The binder covers a mostly helical surface of a Bacteroidota 3'-5' exonuclease, where hydrophobic side chains lie among glutamates and lysines, bordered by loops from near the target's N terminus. The binder is a nanobody (VHH) of 120 residues. All structures and effects described here are predicted, and none is measured.

Target sequence: MNIVKEISKEEIKDLPLWKFEGQITLVEKDEDWDEVIPKLWRAEILGFDTEAKPVFRKGQYNPVSLIQLATDDEVFLIRNLLCGFPGDLIRIFEDPAIIKVGAAIHDDLKDLQKLRKFKPAGFEDIGVIARENGMLQSGAKNLTAIFLKKRISKAQQTSNWEKAELTEAQMDYAATDAYLGLKVYEVFEEIGWV

Starting binder: QVQLQESGGGLVQAGGSLRLSCAASGSTDDILVSGWYRQAPGKEREQVAGILVFGITNYADSVKGRFTISRDNDTVYLQMNSLKPEDTAVYYCAAATSVRGFRRGVYDYWGQGTQVTVSS

The two are predicted to dock like this:
């Protein structure tokens, strides 16, 4: 087992910039769920992330305004304040047979539960798995660099996720952020960590 | 959009060594798994060795301890030591853009093959 445990900023700079290049599907209307839900049920593993409009004053809170779910070839960007947070999606989040995997997802789950009550099952955190298996770094940027040999942009991390129309850069960032969780988890499967 | 070219095959006596190379060209940044396969006449193609982009390797039991897979940028190598006549085969380089190719043997790109012949 000769996996490097950490990667330097200098090494990351030399890696190719990476983004999800498959189909990005915006889910912005209640009627979109009819086509989206069956695709999500077919997945064994979904990459997972959320976004909210940033809060810059202590004590303030913005609700989750984007939920990202990634398959190998399609990422769904769910604008939940526009299309809702339906029971069908909640059933997917409660099903332990469908893995939902992301980076640093504990607060994401807490924030989703502020929207509606549900009992999450099948959620996995690549940072936790990495630490449990001896990694010295557990952040999404670092794990992507170590296991996929790619670097990612964080330029849109603190952008306004409640905009009327998300920009292409925002959509690329959000899709990539969920997709990387899926791809790193797949590596963990192949090396026997999960 | 990836092309793979093997080199380094040939005739060698039993107990000898050969080093195969696989040069990749095209959209090589997307490759996450590389591997070597072999096919002897009248036999099924079998995995010899695989390597993930971050350096983790696997080997067929029949070659473990004798063969070493490695990579350097866009080139993948197979160092074959202590060769036996049963290692005689056409050796193929393979690459995939999904890590699932590492264990499942599902590869997107294949080379044309290079002959290795080990005489008694």
């Amino acid at each position: 087992m000769n996996i490097v445990k950490e990667i330097s900023k200098e090494e990351i700079k030399d890696l190719p910039l990476w983004k999800f290049e498959g189909q990005i599907t915006l889910v912005e209307k209640d009627e979109d769920w009819d086509e989206v839900i069956p695709k999500l049920w077919r997945a064994e593993i979904l990459g997972f992330d959320t976004e909210a409009k940033p809060v810059f004053r202590k004590g303030q809170y913005n609700p989750v305004s984007l939920i990202q779910l990634a398959t190998d070839d399609e990422v769904f960007l769910i604008r939940n304040l526009l299309c809702g947070f339906p029971g069908d999606l909640i059933r997917i989040f409660e099903d332990p047979a469908i893995i939902k995997v992301g980076a640093a997802i504990h607060d994401d789950l807490k924030d989703l539960q502020k929207l509606r009550k549900f009992k999450p099952a099948g959620f996995e955190d690549i940072g936790v798995i990495a630490r449990e298996n001896g990694m010295l770094q557990s952040g999404a940027k670092n794990l992507t660099a170590i296991f996929l040999k790619k670097r990612i942009s964080k330029a849109q991390q603190t952008s306004n996720w409640e905009k009327a129309e998300l920009t292409e850069a925002q959509m690329d960032y959000a899709a990539t952020d969920a997709y990387l969780g899926l791809k790193v988890y797949e590596v963990f499967e192949e090396i026997g960590w999960v | 959009q990836v092309q793979l070219q093997e080199s380094g095959g040939g005739l060698v006596q039993a107990g000898g060594s050969l080093r195969l190379s696989c040069a990749a060209s095209g959209s090589t940044d997307d490759i996450l798994v590389s591997g070597w396969y072999r096919q002897a006449p009248g036999k099924e193609r079998e995995q010899v060795a695989g390597i993930l982009v971050f350096g983790i390797t696997n080997y067929a039991d029949s070659v473990k301890g004798r063969f070493t897979i490695s990579r350097d940028n866009d080139t993948v190598y197979l160092q074959m030591n202590s060769l036996k006549p049963e290692d005689t085969a056409v050796y193929y380089c393979a690459a995939a853009t999904s890590v699932r190719g590492f264990r499942r043997g599902v590869y997107d790109y294949w080379g044309q093959g290079t002959q290795v012949t080990v005489s008694s």

Residues are numbered sequentially along each chain, not by an antibody scheme, and all edits are to the binder. At the start, Asp29 and Leu32 of CDR1 rest on target Pro16 and Leu148, respectively. CDR2 contributes Val53, Phe54 and Ile56, while CDR3 contributes Val99, Arg100 and Arg103.

## Step 1: D29W

The D29W substitution reduces predicted affinity relative to the starting design. Asp29 touches target Pro16 and makes a backbone hydrogen bond to Lys150, whereas Trp29 bonds to target Trp18 and lies against Phe20, Glu21 and Tyr179. Elsewhere, CDR2 loses target Ile3 and binder Arg100 loses its salt bridge to target Asp72, which may outweigh the gains.

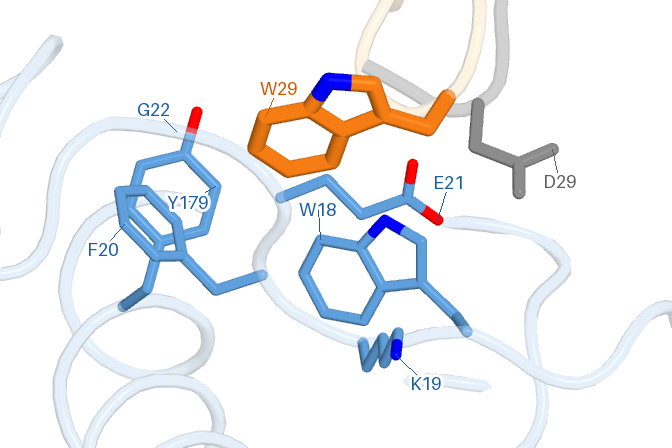
D29W (old side chain gray, new orange) with target Trp18, Phe20, Glu21 and Tyr179 (blue), the old binder laid onto the new pose. Dashes in these pictures mark polar contacts in a single prediction; some don't hold up in repeat predictions, and the text doesn't count them.

## Step 2: R100H

Introducing R100H into the starting design gives looser predicted binding. Arg100 forms salt bridges with target Asp72 and Glu186, but the shorter, largely neutral histidine only grazes Glu186 and Glu190. A new salt bridge between binder Asp30 and target Lys150 apparently does not compensate.

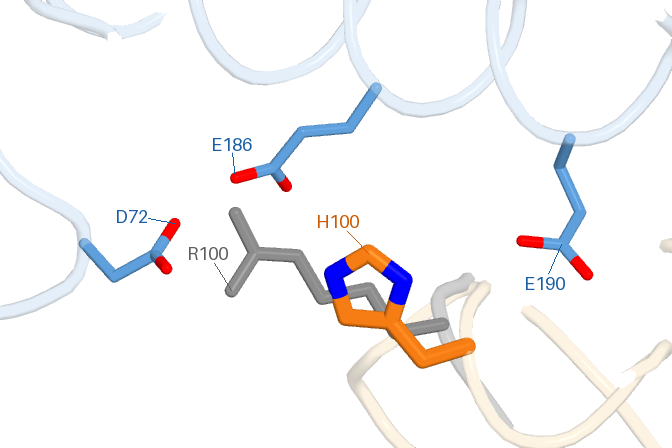
R100H with target Asp72, Glu186 and Glu190.

## Step 3: V53L

V53L is predicted to render the binder far less sticky toward the target. Val53 sits against target Leu148 and Lys149, and the leucine variant cannot be placed reliably. This CDR2 site may need a compact, beta-branched side chain.

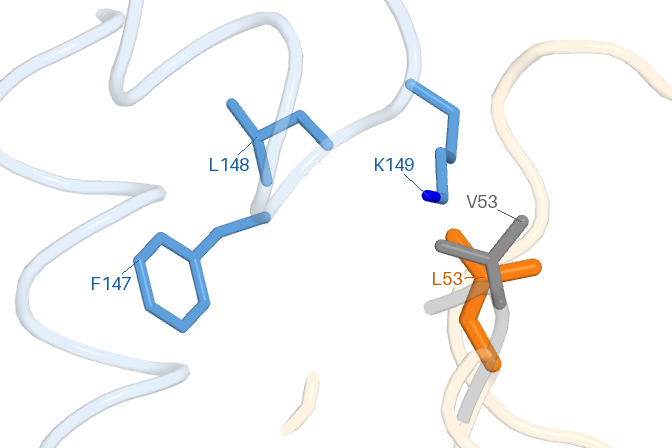
V53L with target Phe147, Leu148 and Lys149.

## Step 4: L52R

With L52R on the binder, computed affinity falls sharply relative to the best design so far. Leu52 of CDR2 only brushes target Ile191, so lost contacts do not explain the result. The variant has no dependable binding geometry, possibly because a charge is poorly tolerated beside this hydrophobic patch.

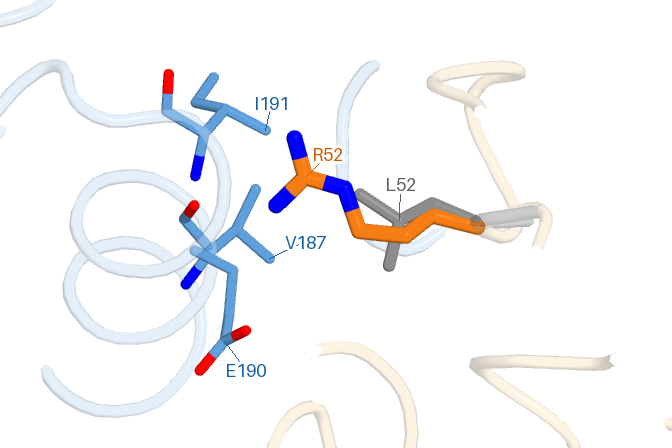
L52R laid onto the earlier design's pose, with target Val187, Glu190 and Ile191.

## Step 5: V99N

The V99N substitution greatly reduces predicted affinity. Val99 nestles against target Glu186, Val187 and Glu190, and no trustworthy complex emerges with asparagine. Its polar amide is probably a poor partner for Val187 and the aliphatic parts of the glutamates.

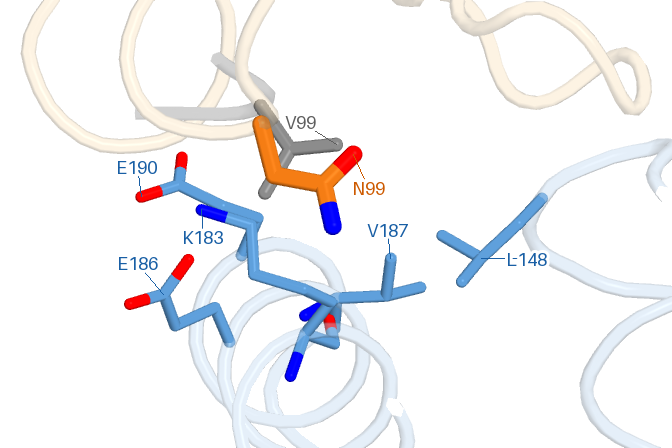
V99N laid onto the earlier design's pose, with target Glu186, Val187 and Glu190.

## Step 6: F54L

If we introduce F54L, modelled binding becomes much looser. Phe54 meets a hydrophobic cluster of target Ile3, Phe147 and Val187, while the leucine variant's placement is uncertain. Leucine keeps the hydrophobicity, suggesting that the ring's size or flatness matters.

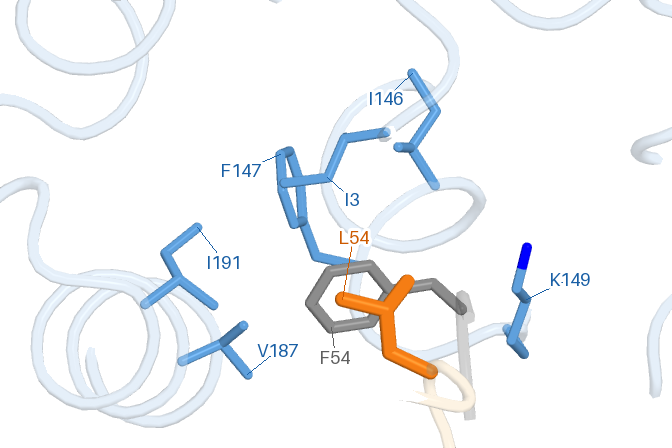
F54L with target Ile3, Phe147, Val187 and Ile191.

## Step 7: D29W and L32W

Together, D29W and L32W render the binder stickier in the prediction, and the pair is carried forward. The pose shifts, and Trp29 leaves target Pro16 and Lys150 for a backbone hydrogen bond to Trp18 and contacts with Phe20, Glu21, Gly22 and Tyr179. Where Leu32 reaches only target Leu148, Trp32 also spans Trp18, Lys150 and Lys183 and hydrogen-bonds to Tyr179. Binder Arg100 trades target Asp72 for Glu44.

Because D29W alone is unfavorable, its value appears to depend on Trp32. L32W is not tested alone on the starting design.

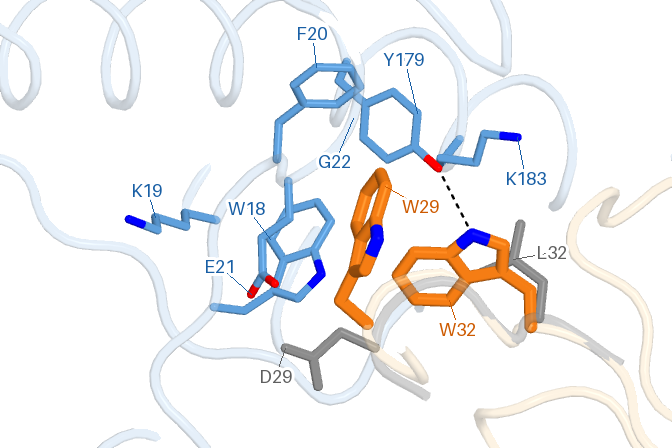
D29W and L32W with target Trp18, Phe20, Tyr179 and Lys183, the old binder laid onto the new pose.

## Step 8: F54W

With F54W, predicted affinity drops far below that of the best design so far. Trp54 retains target Phe147 and Val187 but exchanges Lys149 for Glu190. Taken with F54L, this suggests a site closely matched to a phenyl ring.

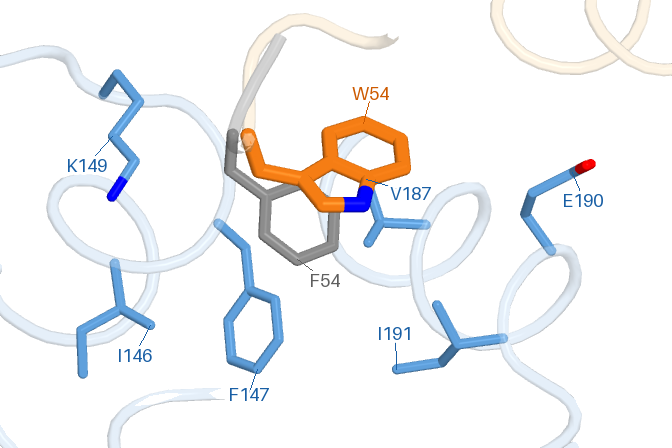
F54W with target Phe147, Lys149, Val187 and Glu190.

## Step 9: V99Y

The V99Y substitution strongly reduces computed affinity. Tyr99 keeps target Glu186 and Val187, loses Glu190, reaches Leu148, and adds hydrogen bonds to Glu186 and the Phe147 backbone. These contacts do not explain the decline, although both replacements at this position are consistent with a preference for a small, nonpolar residue.

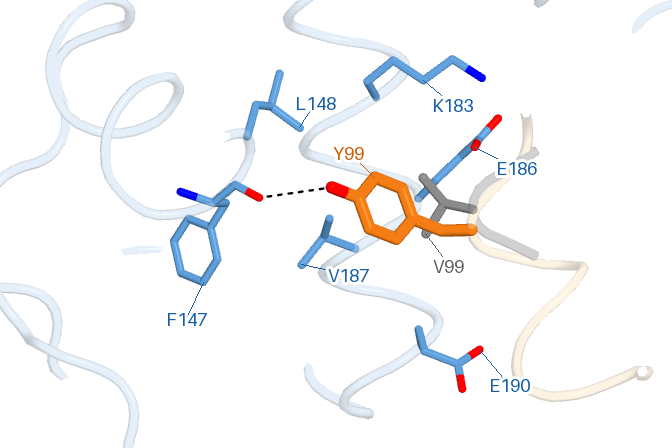
V99Y with target Phe147, Leu148, Glu186 and Val187.

## Step 10: R103Y

Introducing R103Y leads to much looser predicted binding. Both residues lie against target Glu190 and make a backbone hydrogen bond to it, but tyrosine removes a positive charge beside an acidic stretch. That may account for the decline, along with the lost contact between binder Val53 and target Lys149.

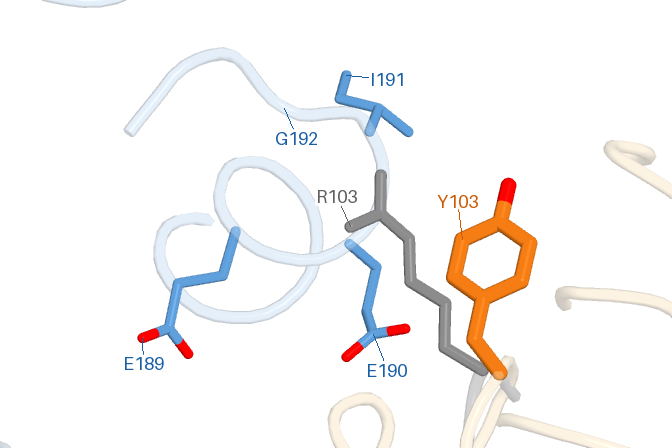
R103Y with target Glu189, Glu190, Ile191 and Gly192.

## Step 11: W32Y

In the model, W32Y renders the binder less sticky. Tyr32 keeps only target Leu148, giving up Trp18, Lys150, Lys183 and the hydrogen bond to Tyr179. Binder Trp29 also loses target Phe20, Gly22 and its bond to Trp18, so the larger indole at position 32 may help seat its neighbor.

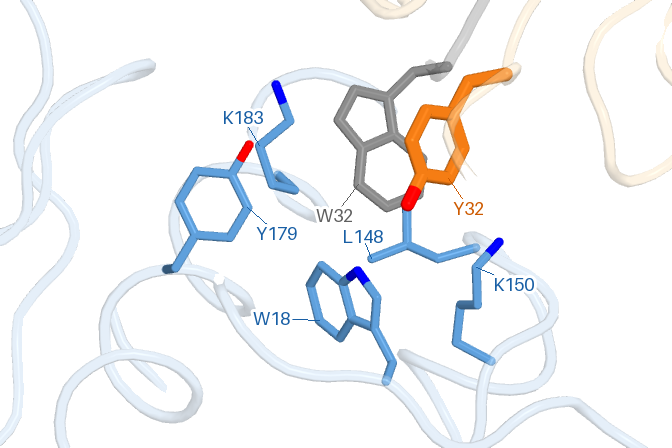
W32Y with target Trp18, Leu148, Lys150, Tyr179 and Lys183.

## Step 12: R100H

With R100H on the double-tryptophan binder, predicted affinity increases relative to the best design so far, and the edit is kept. Arg100 here forms salt bridges with target Glu44 and Glu189. His100 instead settles against target Glu186 and Glu189 and hydrogen-bonds to Glu189 and Glu190. The contrast with step 2 suggests that the shifted pose brings this acidic helix within reach of the shorter side chain.

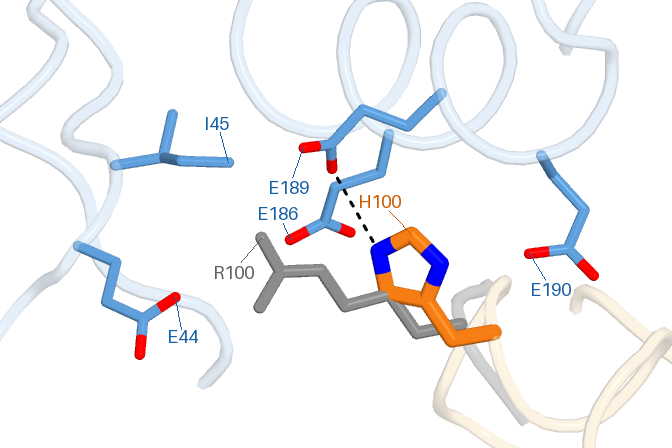
R100H with target Glu44, Glu186, Glu189 and Glu190.

## Step 13: I56L

The I56L substitution enhances predicted affinity and is carried forward. Both isomers touch target Met1, but nearby binder Phe54 gains contacts with target Met1 and Ile191. The benefit may be indirect, with altered branching letting the ring settle into the hydrophobic cluster.

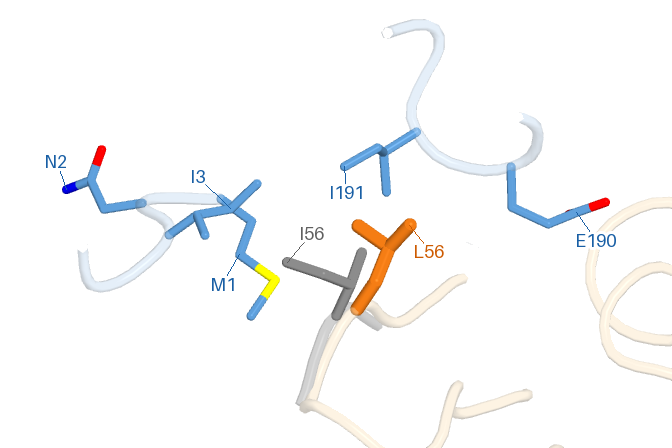
I56L with target Met1, Ile3 and Ile191.

## Step 14: W29D and H100R

If we introduce W29D and H100R together, computed binding is far looser. Asp29 gives up the tryptophan's broad contacts and places its negative charge near target Glu21. Arg100 regains salt bridges to target Glu44 and Glu189 but lacks the histidine's hydrogen bond to Glu190. Either reversion may contribute, and their shares cannot be separated here.

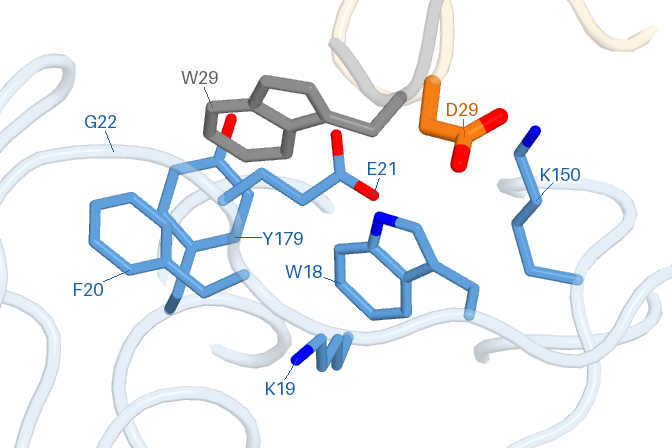
W29D with target Trp18, Phe20, Glu21 and Tyr179.

## Step 15: L52D and F102Y

L52D with F102Y is predicted to render the binder much less sticky. Beforehand, Leu52 only skims target Val187 and Glu190, and Phe102 of CDR3 scarcely reaches Glu190. The variant cannot be positioned with confidence. Repulsion between binder Asp52 and target Glu190 is plausible, but neither edit is isolated.

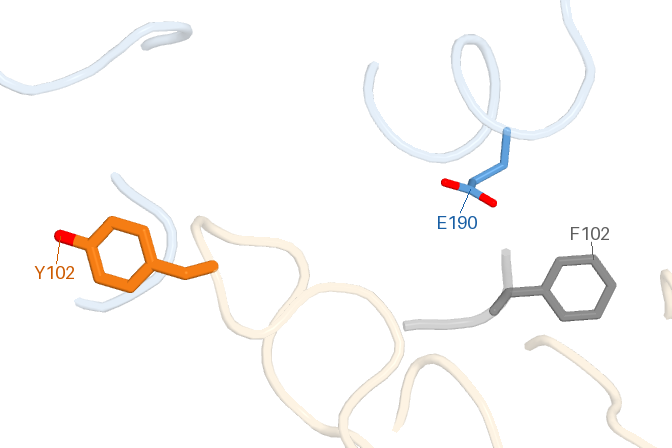
F102Y laid onto the earlier design's pose, with target Glu190.

## The final design and the target's preferences

The best design overall is that of step 13, which carries D29W, L32W, I56L and R100H and is predicted to bind far better than the start.

Final binder: QVQLQESGGGLVQAGGSLRLSCAASGSTWDIWVSGWYRQAPGKEREQVAGILVFGLTNYADSVKGRFTISRDNDTVYLQMNSLKPEDTAVYYCAAATSVHGFRRGVYDYWGQGTQVTVSS

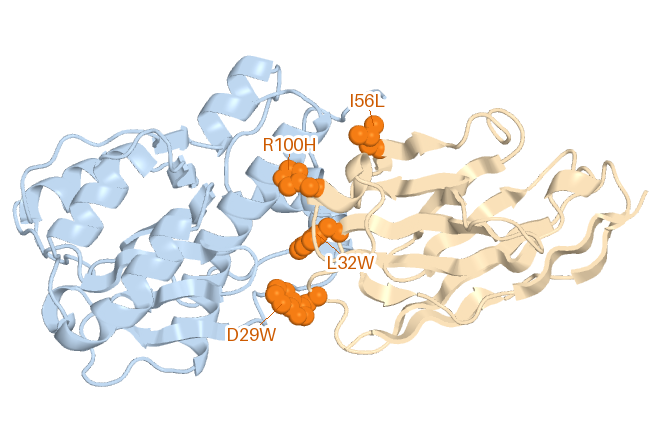
The whole final complex, with the target pale blue, the binder pale orange and the side chains that differ from the start as orange spheres.

The predictions favor paired tryptophans in CDR1, with Trp29 along the target loop from Trp18 to Gly22 and Trp32 bridging target Trp18, Leu148 and Tyr179. In CDR2 they favor closely fitted hydrophobic residues: Val53 against target Leu148 and Lys149, Phe54 in the cluster around target Phe147 and Val187, and Leu56 beside target Met1. Along the target's acidic helix from Glu186 to Glu190, CDR3 does best with a small, nonpolar Val99, a positive Arg103 and, once both tryptophans are present, a hydrogen-bonding His100.

The predictions disfavor Trp29 without Trp32, a longer side chain at binder position 53, a smaller or larger one at 54, a polar or bulky one at 99, and tyrosine at 32 or 103. Charge at position 52 is probably also best avoided.